Q: Which surface does this nanobody cover on its target, coenzyme PQQ synthesis protein D (PqqD) from Frankiaceae?

Target sequence: MIQVRAGVLAADLGEEIVLLHPDDGAYFSLNETGTQLWRLLCAGPVAENTLIGAVADQLAAGWMVERRTAESDARALLAELAECGLVTGAEP

Starting nanobody: QVQLQESGGGLVQPGGSLRLSCAASGSISSFDYMGWYRQPPGKQREWVATIFAKDMLPYADSVKGRFAISRDNAKNTVYLQMNDLKPEDTAVYYCNAKEDLATSWGQGTQVTVSS

Modelled complex:
Amino acid sequence: MIQVRAGVLAADLGEEIVLLHPDDGAYFSLNETGTQLWRLLCAGPVAENTLIGAVADQLAAGWMVERRTAESDARALLAELAECGLVTGAEP
Amino acid sequence: QVQLQESGGGLVQPGGSLRLSCAASGSISSFDYMGWYRQPPGKQREWVATIFAKDMLPYADSVKGRFAISRDNAKNTVYLQMNDLKPEDTAVYYCNAKEDLATSWGQGTQVTVSS
Repeated sequence: MIQVRAGVLAADLGEEIVLLHPDDGAYFSLNETGTQLWRLLCAGPVAENTLIGAVADQLAAGWMVERRTAESDARALLAELAECGLVTGAEP
Repeated sequence: QVQLQESGGGLVQPGGSLRLSCAASGSISSFDYMGWYRQPPGKQREWVATIFAKDMLPYADSVKGRFAISRDNAKNTVYLQMNDLKPEDTAVYYCNAKEDLATSWGQGTQVTVSS
């Protein structure tokens, strides 16, 4: 189950979300993929493949982006968030 | 294989309410998630709300506080309760469902909010 790491601060600036890591104050600016992924995670813990699928559906909703590309982007972003310690439960 | 059919759309005045239904041809208890999307006139389809297993219910910011997604597993149906409707909510509303490897979409139901 993937979830937001305790103590991460988020500032929603409308078209982007900025995250602050609780231990060192490092900050992350989320793109559209990251913003959608983060909004889903804020609703509660979710299985990795379920999260990736939901984000991919949202990004490909207009049929302008191929779903496989949206899936790959979501996986890459989730891996980055895990590497930076902003989420937990993501195992490579 | 799973077929989805939306219903409940219609013409409503601003400030009004509608409840949309999405009936599935199979059991929804095994789905990874179901959700609602909408396509406003001349625009791309956009996400509205999702229901995950265990009733996690994220919403798009534009509908938060006004719309509520829910489900009835016994009836294999997901609902979207839409309150305080505004002209910008005018759209064709679609439901979708993800079961394992496949995503299914319904045919859509028209919601028109006009003064």

A: It covers two helices, one carrying target R39, L40 and A43 and the other T50, G53, A54, D57, Q58 and A61, along with adjoining loops. Numbering is sequential along each chain, rather than an antibody scheme. All structures and binding effects here are computed, and none is measured.

Q: The first mutation to the binder is M56N. This CDR2 methionine rests against target A43, G44 and P45. How does affinity change?

A: It probably rises sharply, making this the current lead. Asparagine still meets target A43 and G44 and adds hydrogen bonds to the backbone of G44 and P45. A short amide seems to suit this loop's exposed backbone.

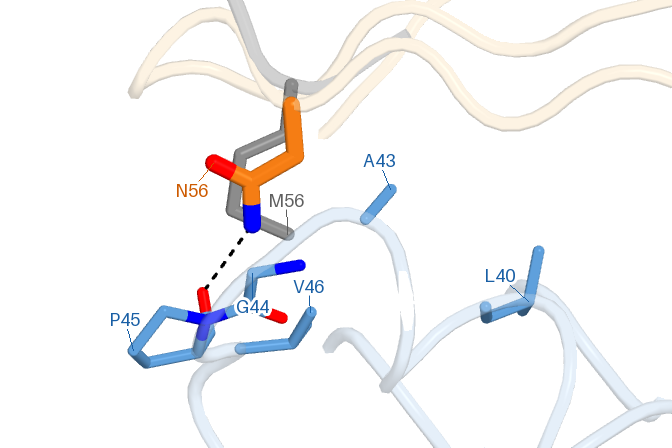
M56N beside target A43, G44 and P45, with the old side chain gray, the new one orange and target residues blue. Only one of the repeated predictions is pictured each time, with dashes for its possible hydrogen bonds; some don't hold up in repeat predictions, and the text doesn't count them.

Q: Binder L57, in CDR2, only grazes target A43. Does L57I retain less affinity than the current lead?

A: No, it is predicted to retain about the same, so the lead stands. Isoleucine makes the same marginal contact.

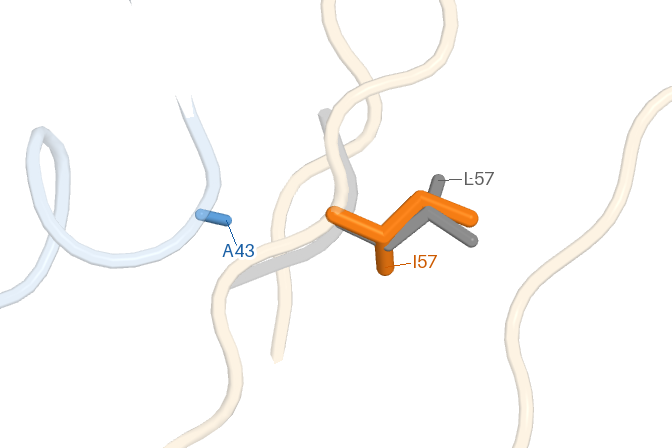
L57I near target A43.

Q: Binder Y33, in CDR1, lies against target T50, G53, A54 and D57, hydrogen bonding to D57 and the backbone of G53 and A54. What does Y33F do to complex formation?

A: It is predicted to be strongly disfavoured, and the mutation is dropped. No reliable binding pose emerges. Phenylalanine lacks only the hydroxyl, which suggests that this group's hydrogen bonds anchor the binder.

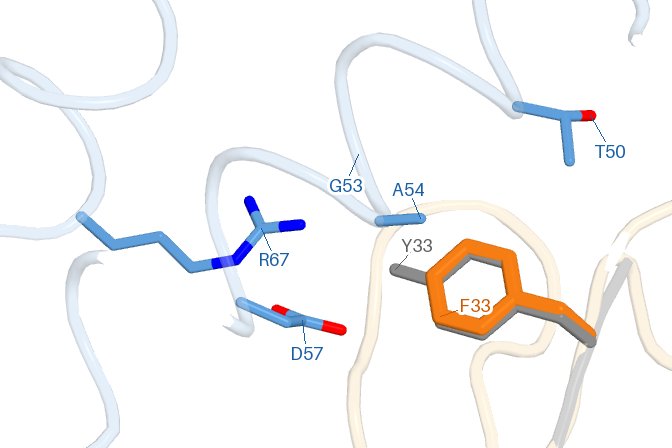
Y33F laid onto the earlier pose, by target G53, A54 and D57.

Q: Next is Y33W/T50D/N56D/P58Y. Besides the Y33 and N56 contacts, binder T50 brushes target Q58, and binder P58 sits on target L40 and A43. What happens to affinity?

A: It probably falls steeply, so none is kept. The binder cannot be placed with confidence. Losing the tyrosine could be enough, but the four effects cannot be separated.

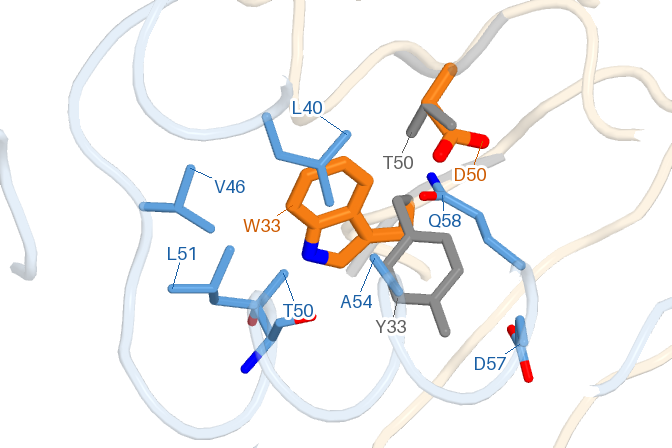
Y33W and T50D laid onto the earlier pose, near target A54, D57 and Q58.

Q: In the current lead, CDR3 residue N96 makes only faint contact with target D57. Does N96S hold less affinity?

A: No, about the same is expected, and the lead stays. Serine makes no lasting contact, while binder T103 settles against target D57. The asparagine appears dispensable here.

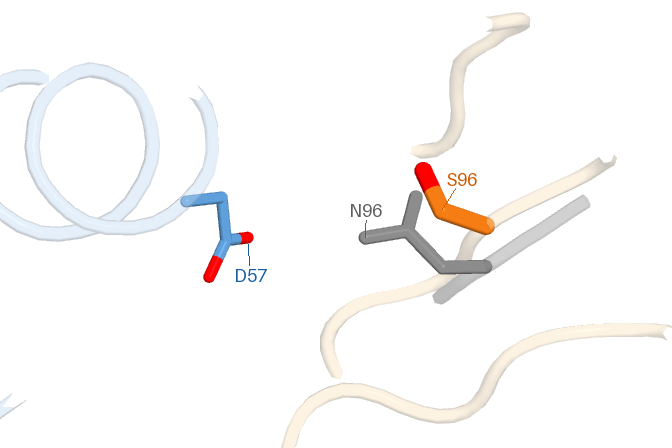
N96S near target D57.

Q: What is the forecast for complex formation with Y33H, replacing the tyrosine bonded to target G53, A54 and D57?

A: It is predicted to be disfavoured, so tyrosine stays. Histidine touches target A54 and bonds to D57 but loses both backbone hydrogen bonds, perhaps because it is shorter. Binder D61 also loses its salt bridge to target R39.

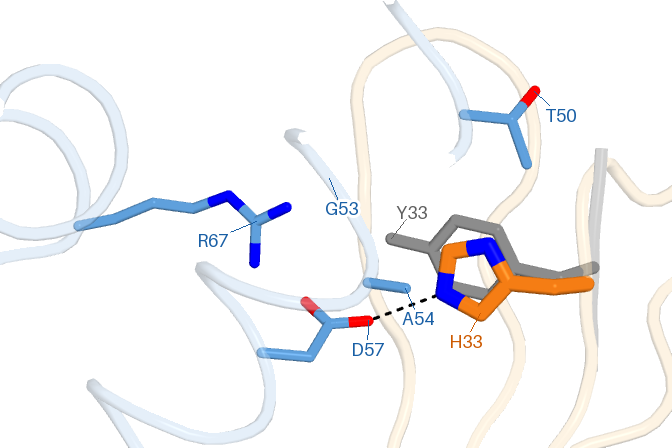
Y33H by target G53, A54 and D57.

Q: Binder K98, in CDR3, sits near the like charge of target R67. How does K98R change affinity?

A: It probably raises it, and this becomes the current lead. Arginine remains near target R67, but lies against G53 and forms a salt bridge with E71. Binder T103 also meets target D57. Arginine's longer reach may find acidic partners that offset the repulsion.

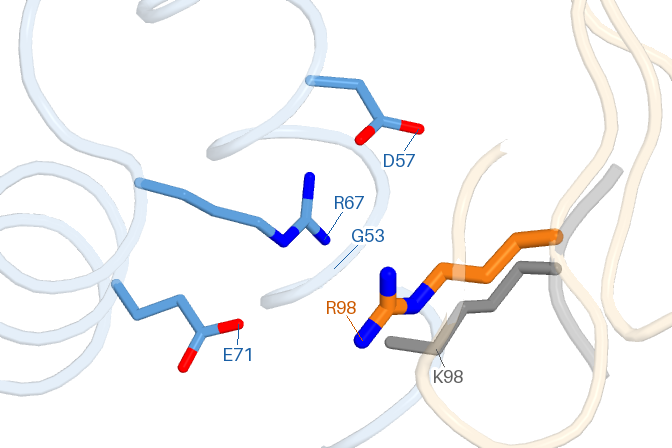
K98R among target G53, D57, R67 and E71.

Q: Binder K54, in CDR2, has no consistent target contact. Does K54L retain less affinity?

A: No, the prediction is about level, and the lead is unchanged. Leucine skims target M1 and P45, probably too lightly to matter, while binder N96 loses a hydrogen bond to target D57.

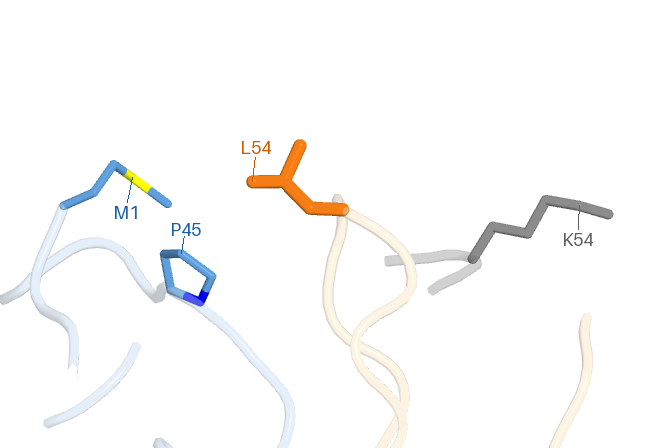
K54L near target M1 and P45, with the old binder laid onto the new pose.

Q: L57I comes up on this lead too, where the leucine still grazes target A43. What is the effect on complex formation?

A: It is predicted to be essentially unaffected, so leucine stays. Isoleucine again just brushes target A43, as suits a peripheral position.

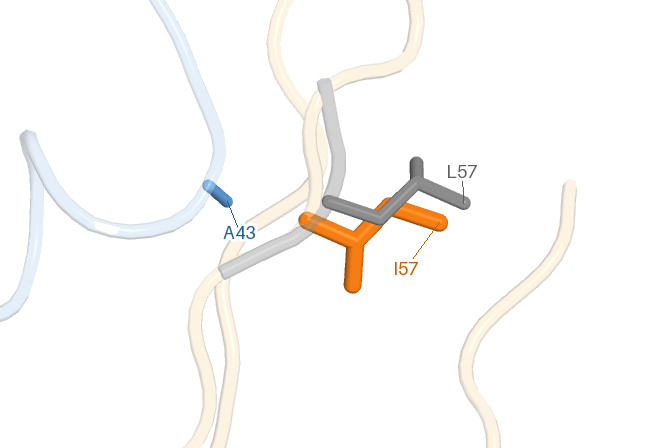
L57I beside target A43.

Q: Now D32S/F52G/N56G/T103L. Binder D32 skims target T50, and binder F52 nestles against target L40, V46, T50 and A54. Binder N56 bonds to the target's loop backbone, and binder T103 to target D57. How does affinity respond?

A: It probably drops, and the set is discarded. Serine still skims target T50, the glycines make only glancing contacts around A43, and leucine rests on D57. The pose shifts, with binder Y33 trading its backbone bonds at target G53 and A54 for one at L40. It may be filling space vacated by F52, though no mutation is isolated.

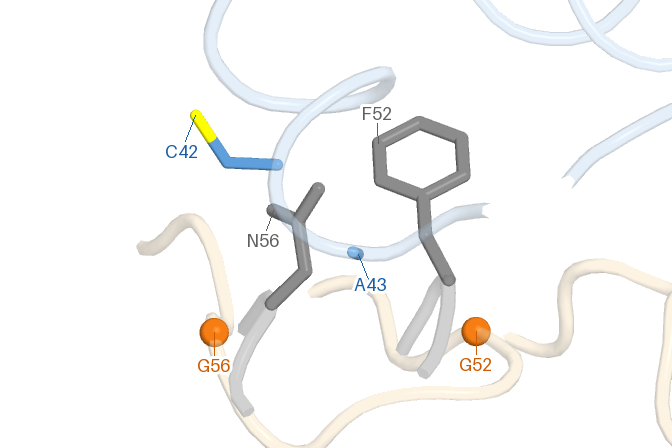
N56G and F52G near target C42 and A43, with the old binder laid onto the new pose.

Q: Take D55G/L57I/P58A/T103L. Binder D55 and L57 graze target A43, binder P58 sits on target L40 and A43, and binder T103 bonds to target D57. Is less affinity retained?

A: No, it is predicted to hold more, and all four enter the current lead. Glycine has no steady contact, isoleucine still grazes target A43, alanine keeps L40, and leucine lies against D57.

Elsewhere, binder Q39 reaches target W63, binder K54 meets target M1, and binder T50 bonds to target Q58, while binder Y37 and N96 lose hydrogen bonds. The binder may seat better overall. L57I alone looked neutral, and credit cannot be divided among the others.

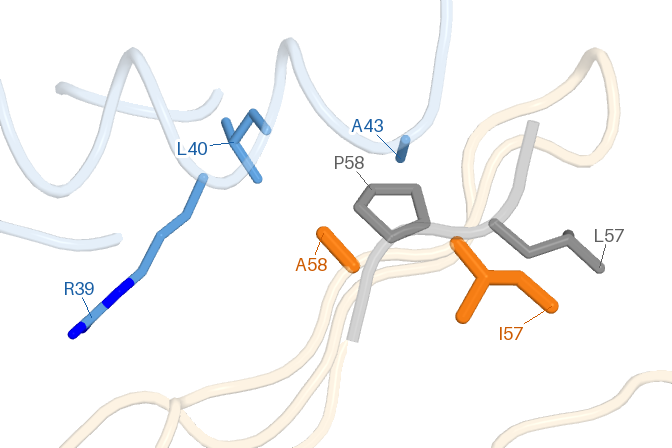
P58A and L57I by target R39, L40 and A43.

Q: Binder F31, in CDR1, makes no stable target contact. What does F31I do to complex formation?

A: It is predicted to leave it much the same, and is not adopted. Isoleucine also stays clear of the target. Binder Q39 loses touch with target W63, apparently at little cost.

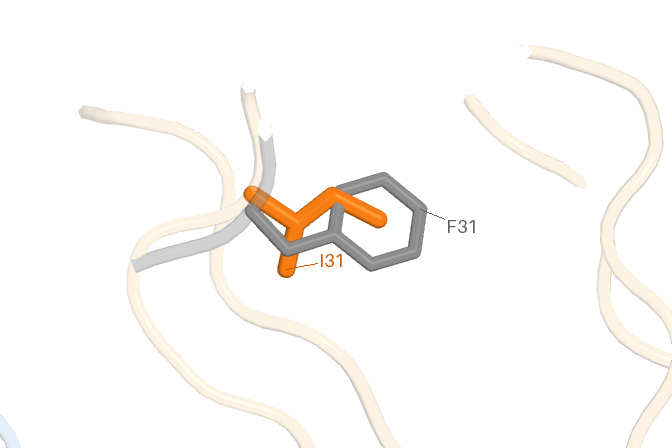
F31I, with no target residue close enough to draw.

Q: Consider K54N/I57A/R98Y/L103T. Binder K54 touches target M1, and binder I57 grazes target A43. Binder R98 now forms a salt bridge with target D57, which binder L103 also touches. How does affinity change?

A: It probably falls a long way, so the lead stands. Asparagine and alanine only brush the target, tyrosine lies on target G53, and threonine bonds to target D57 and R67. The salt bridge is gone, as is the bond from binder T50 to target Q58. Losing the positive charge is a plausible cause, but it is not isolated.

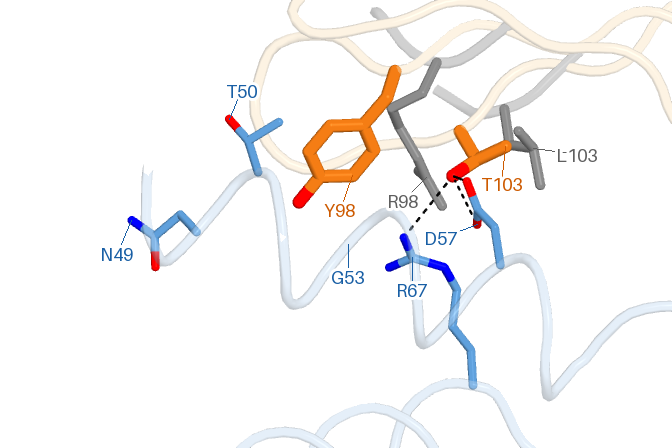
R98Y and L103T near target G53, D57 and R67.

Q: Binder L103 rests against target D57. Does L103E retain less affinity?

A: Yes, far less is predicted, and leucine stays. No dependable pose is found. Glutamate would put a negative charge beside that aspartate, where uncharged threonine and leucine are both accommodated.

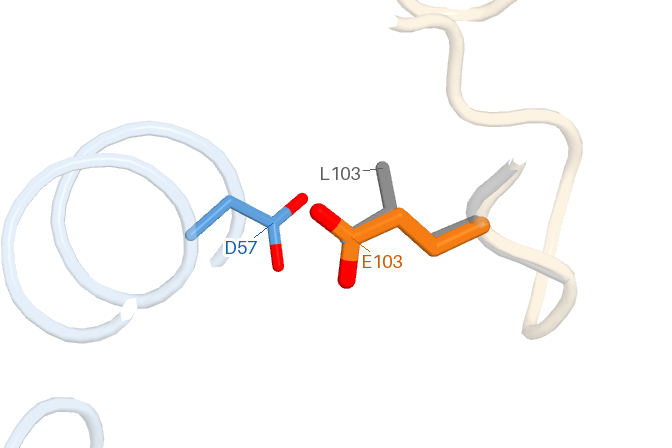
L103E laid onto the earlier pose, beside target D57.

Q: Binder R98 pairs with target D57 while lying near target R67. What is the forecast for complex formation with R98D?

A: It is predicted to be strongly disfavoured, so arginine stays. Aspartate gains a salt bridge to target R67 but faces the like charge of D57. Binder Y33 and R45 also lose backbone bonds to target A54 and A61. Complementing D57 seems to matter more than complementing R67.

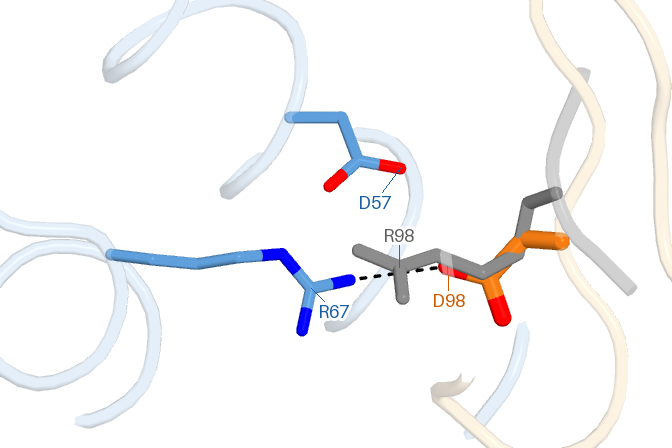
R98D by target D57 and R67.

Q: Binder A53, in CDR2, has no regular contact with the target. How does A53N affect affinity?

A: It probably leaves it about unchanged, and the lead stays. Asparagine finds no partner either, and the contact between binder Q39 and target W63 again lapses.

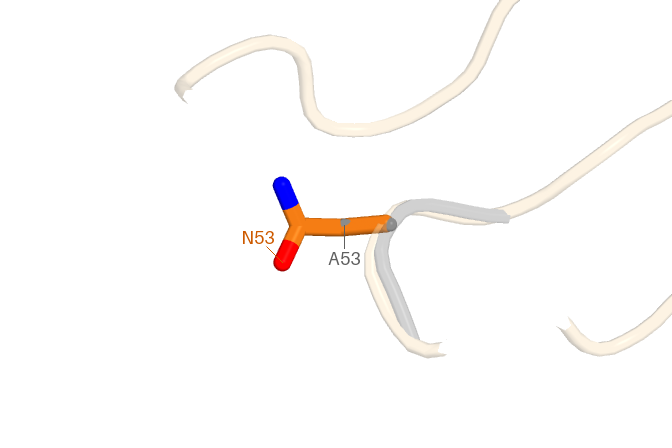
A53N, with no target residue near enough to draw.

Q: Binder Y33 still bonds to target G53, A54 and D57. Does Y33M retain less affinity?

A: Yes, much less is expected, and it is dropped. The model offers no trustworthy placement. Methionine has neither ring nor hydroxyl, so it presumably cannot reproduce tyrosine's fit.

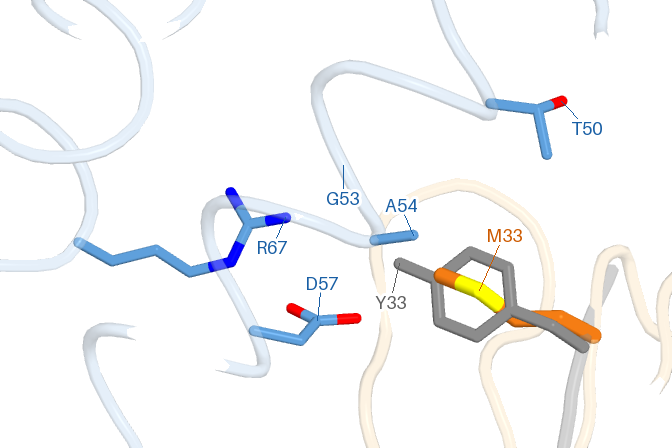
Y33M laid onto the earlier pose, by target G53, A54 and D57.

Q: And Y33H on the current lead, replacing that same tyrosine on the target helix. What happens to complex formation?

A: It is predicted to be strongly disfavoured, so tyrosine remains. Histidine touches target A54 and D57 and bonds to D57, but again misses the backbone. One polar link apparently cannot replace tyrosine's network.

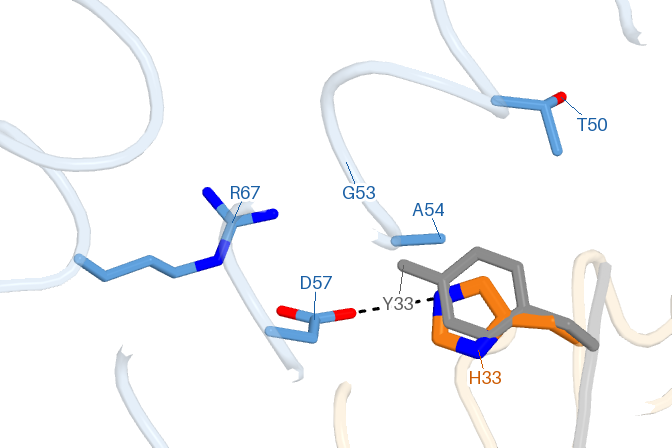
Y33H near target T50, G53, A54 and D57.

Q: Which design comes out best overall?

A: The one carrying D55G/M56N/L57I/P58A/K98R/T103L. It is predicted to bind far better than the start, with a confidently modelled interface.

Final sequence: QVQLQESGGGLVQPGGSLRLSCAASGSISSFDYMGWYRQPPGKQREWVATIFAKGNIAYADSVKGRFAISRDNAKNTVYLQMNDLKPEDTAVYYCNAREDLALSWGQGTQVTVSS

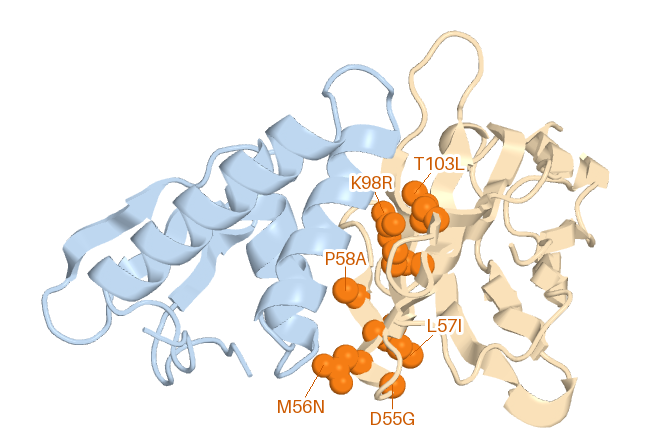
The final complex, with the target pale blue, the binder pale orange and side chains that differ from the start as orange spheres.

Q: What does this target want from a binder?

A: The predictions favour tyrosine at binder position 33, bonding to target D57 and the backbone of G53 and A54. They favour asparagine at binder 56 for the target's G44 and P45 loop, arginine at binder 98 for nearby acidic residues, and an uncharged side chain at binder 103.

Binder F52 and W47 cover the hydrophobic surface around target L40, while binder Y37, R45 and W105 meet target A61, though none is varied alone. Binder positions 31, 53, 54, 57 and 96 tolerate the single changes tried. The predictions argue most clearly against replacing binder Y33 or placing a negative charge next to target D57.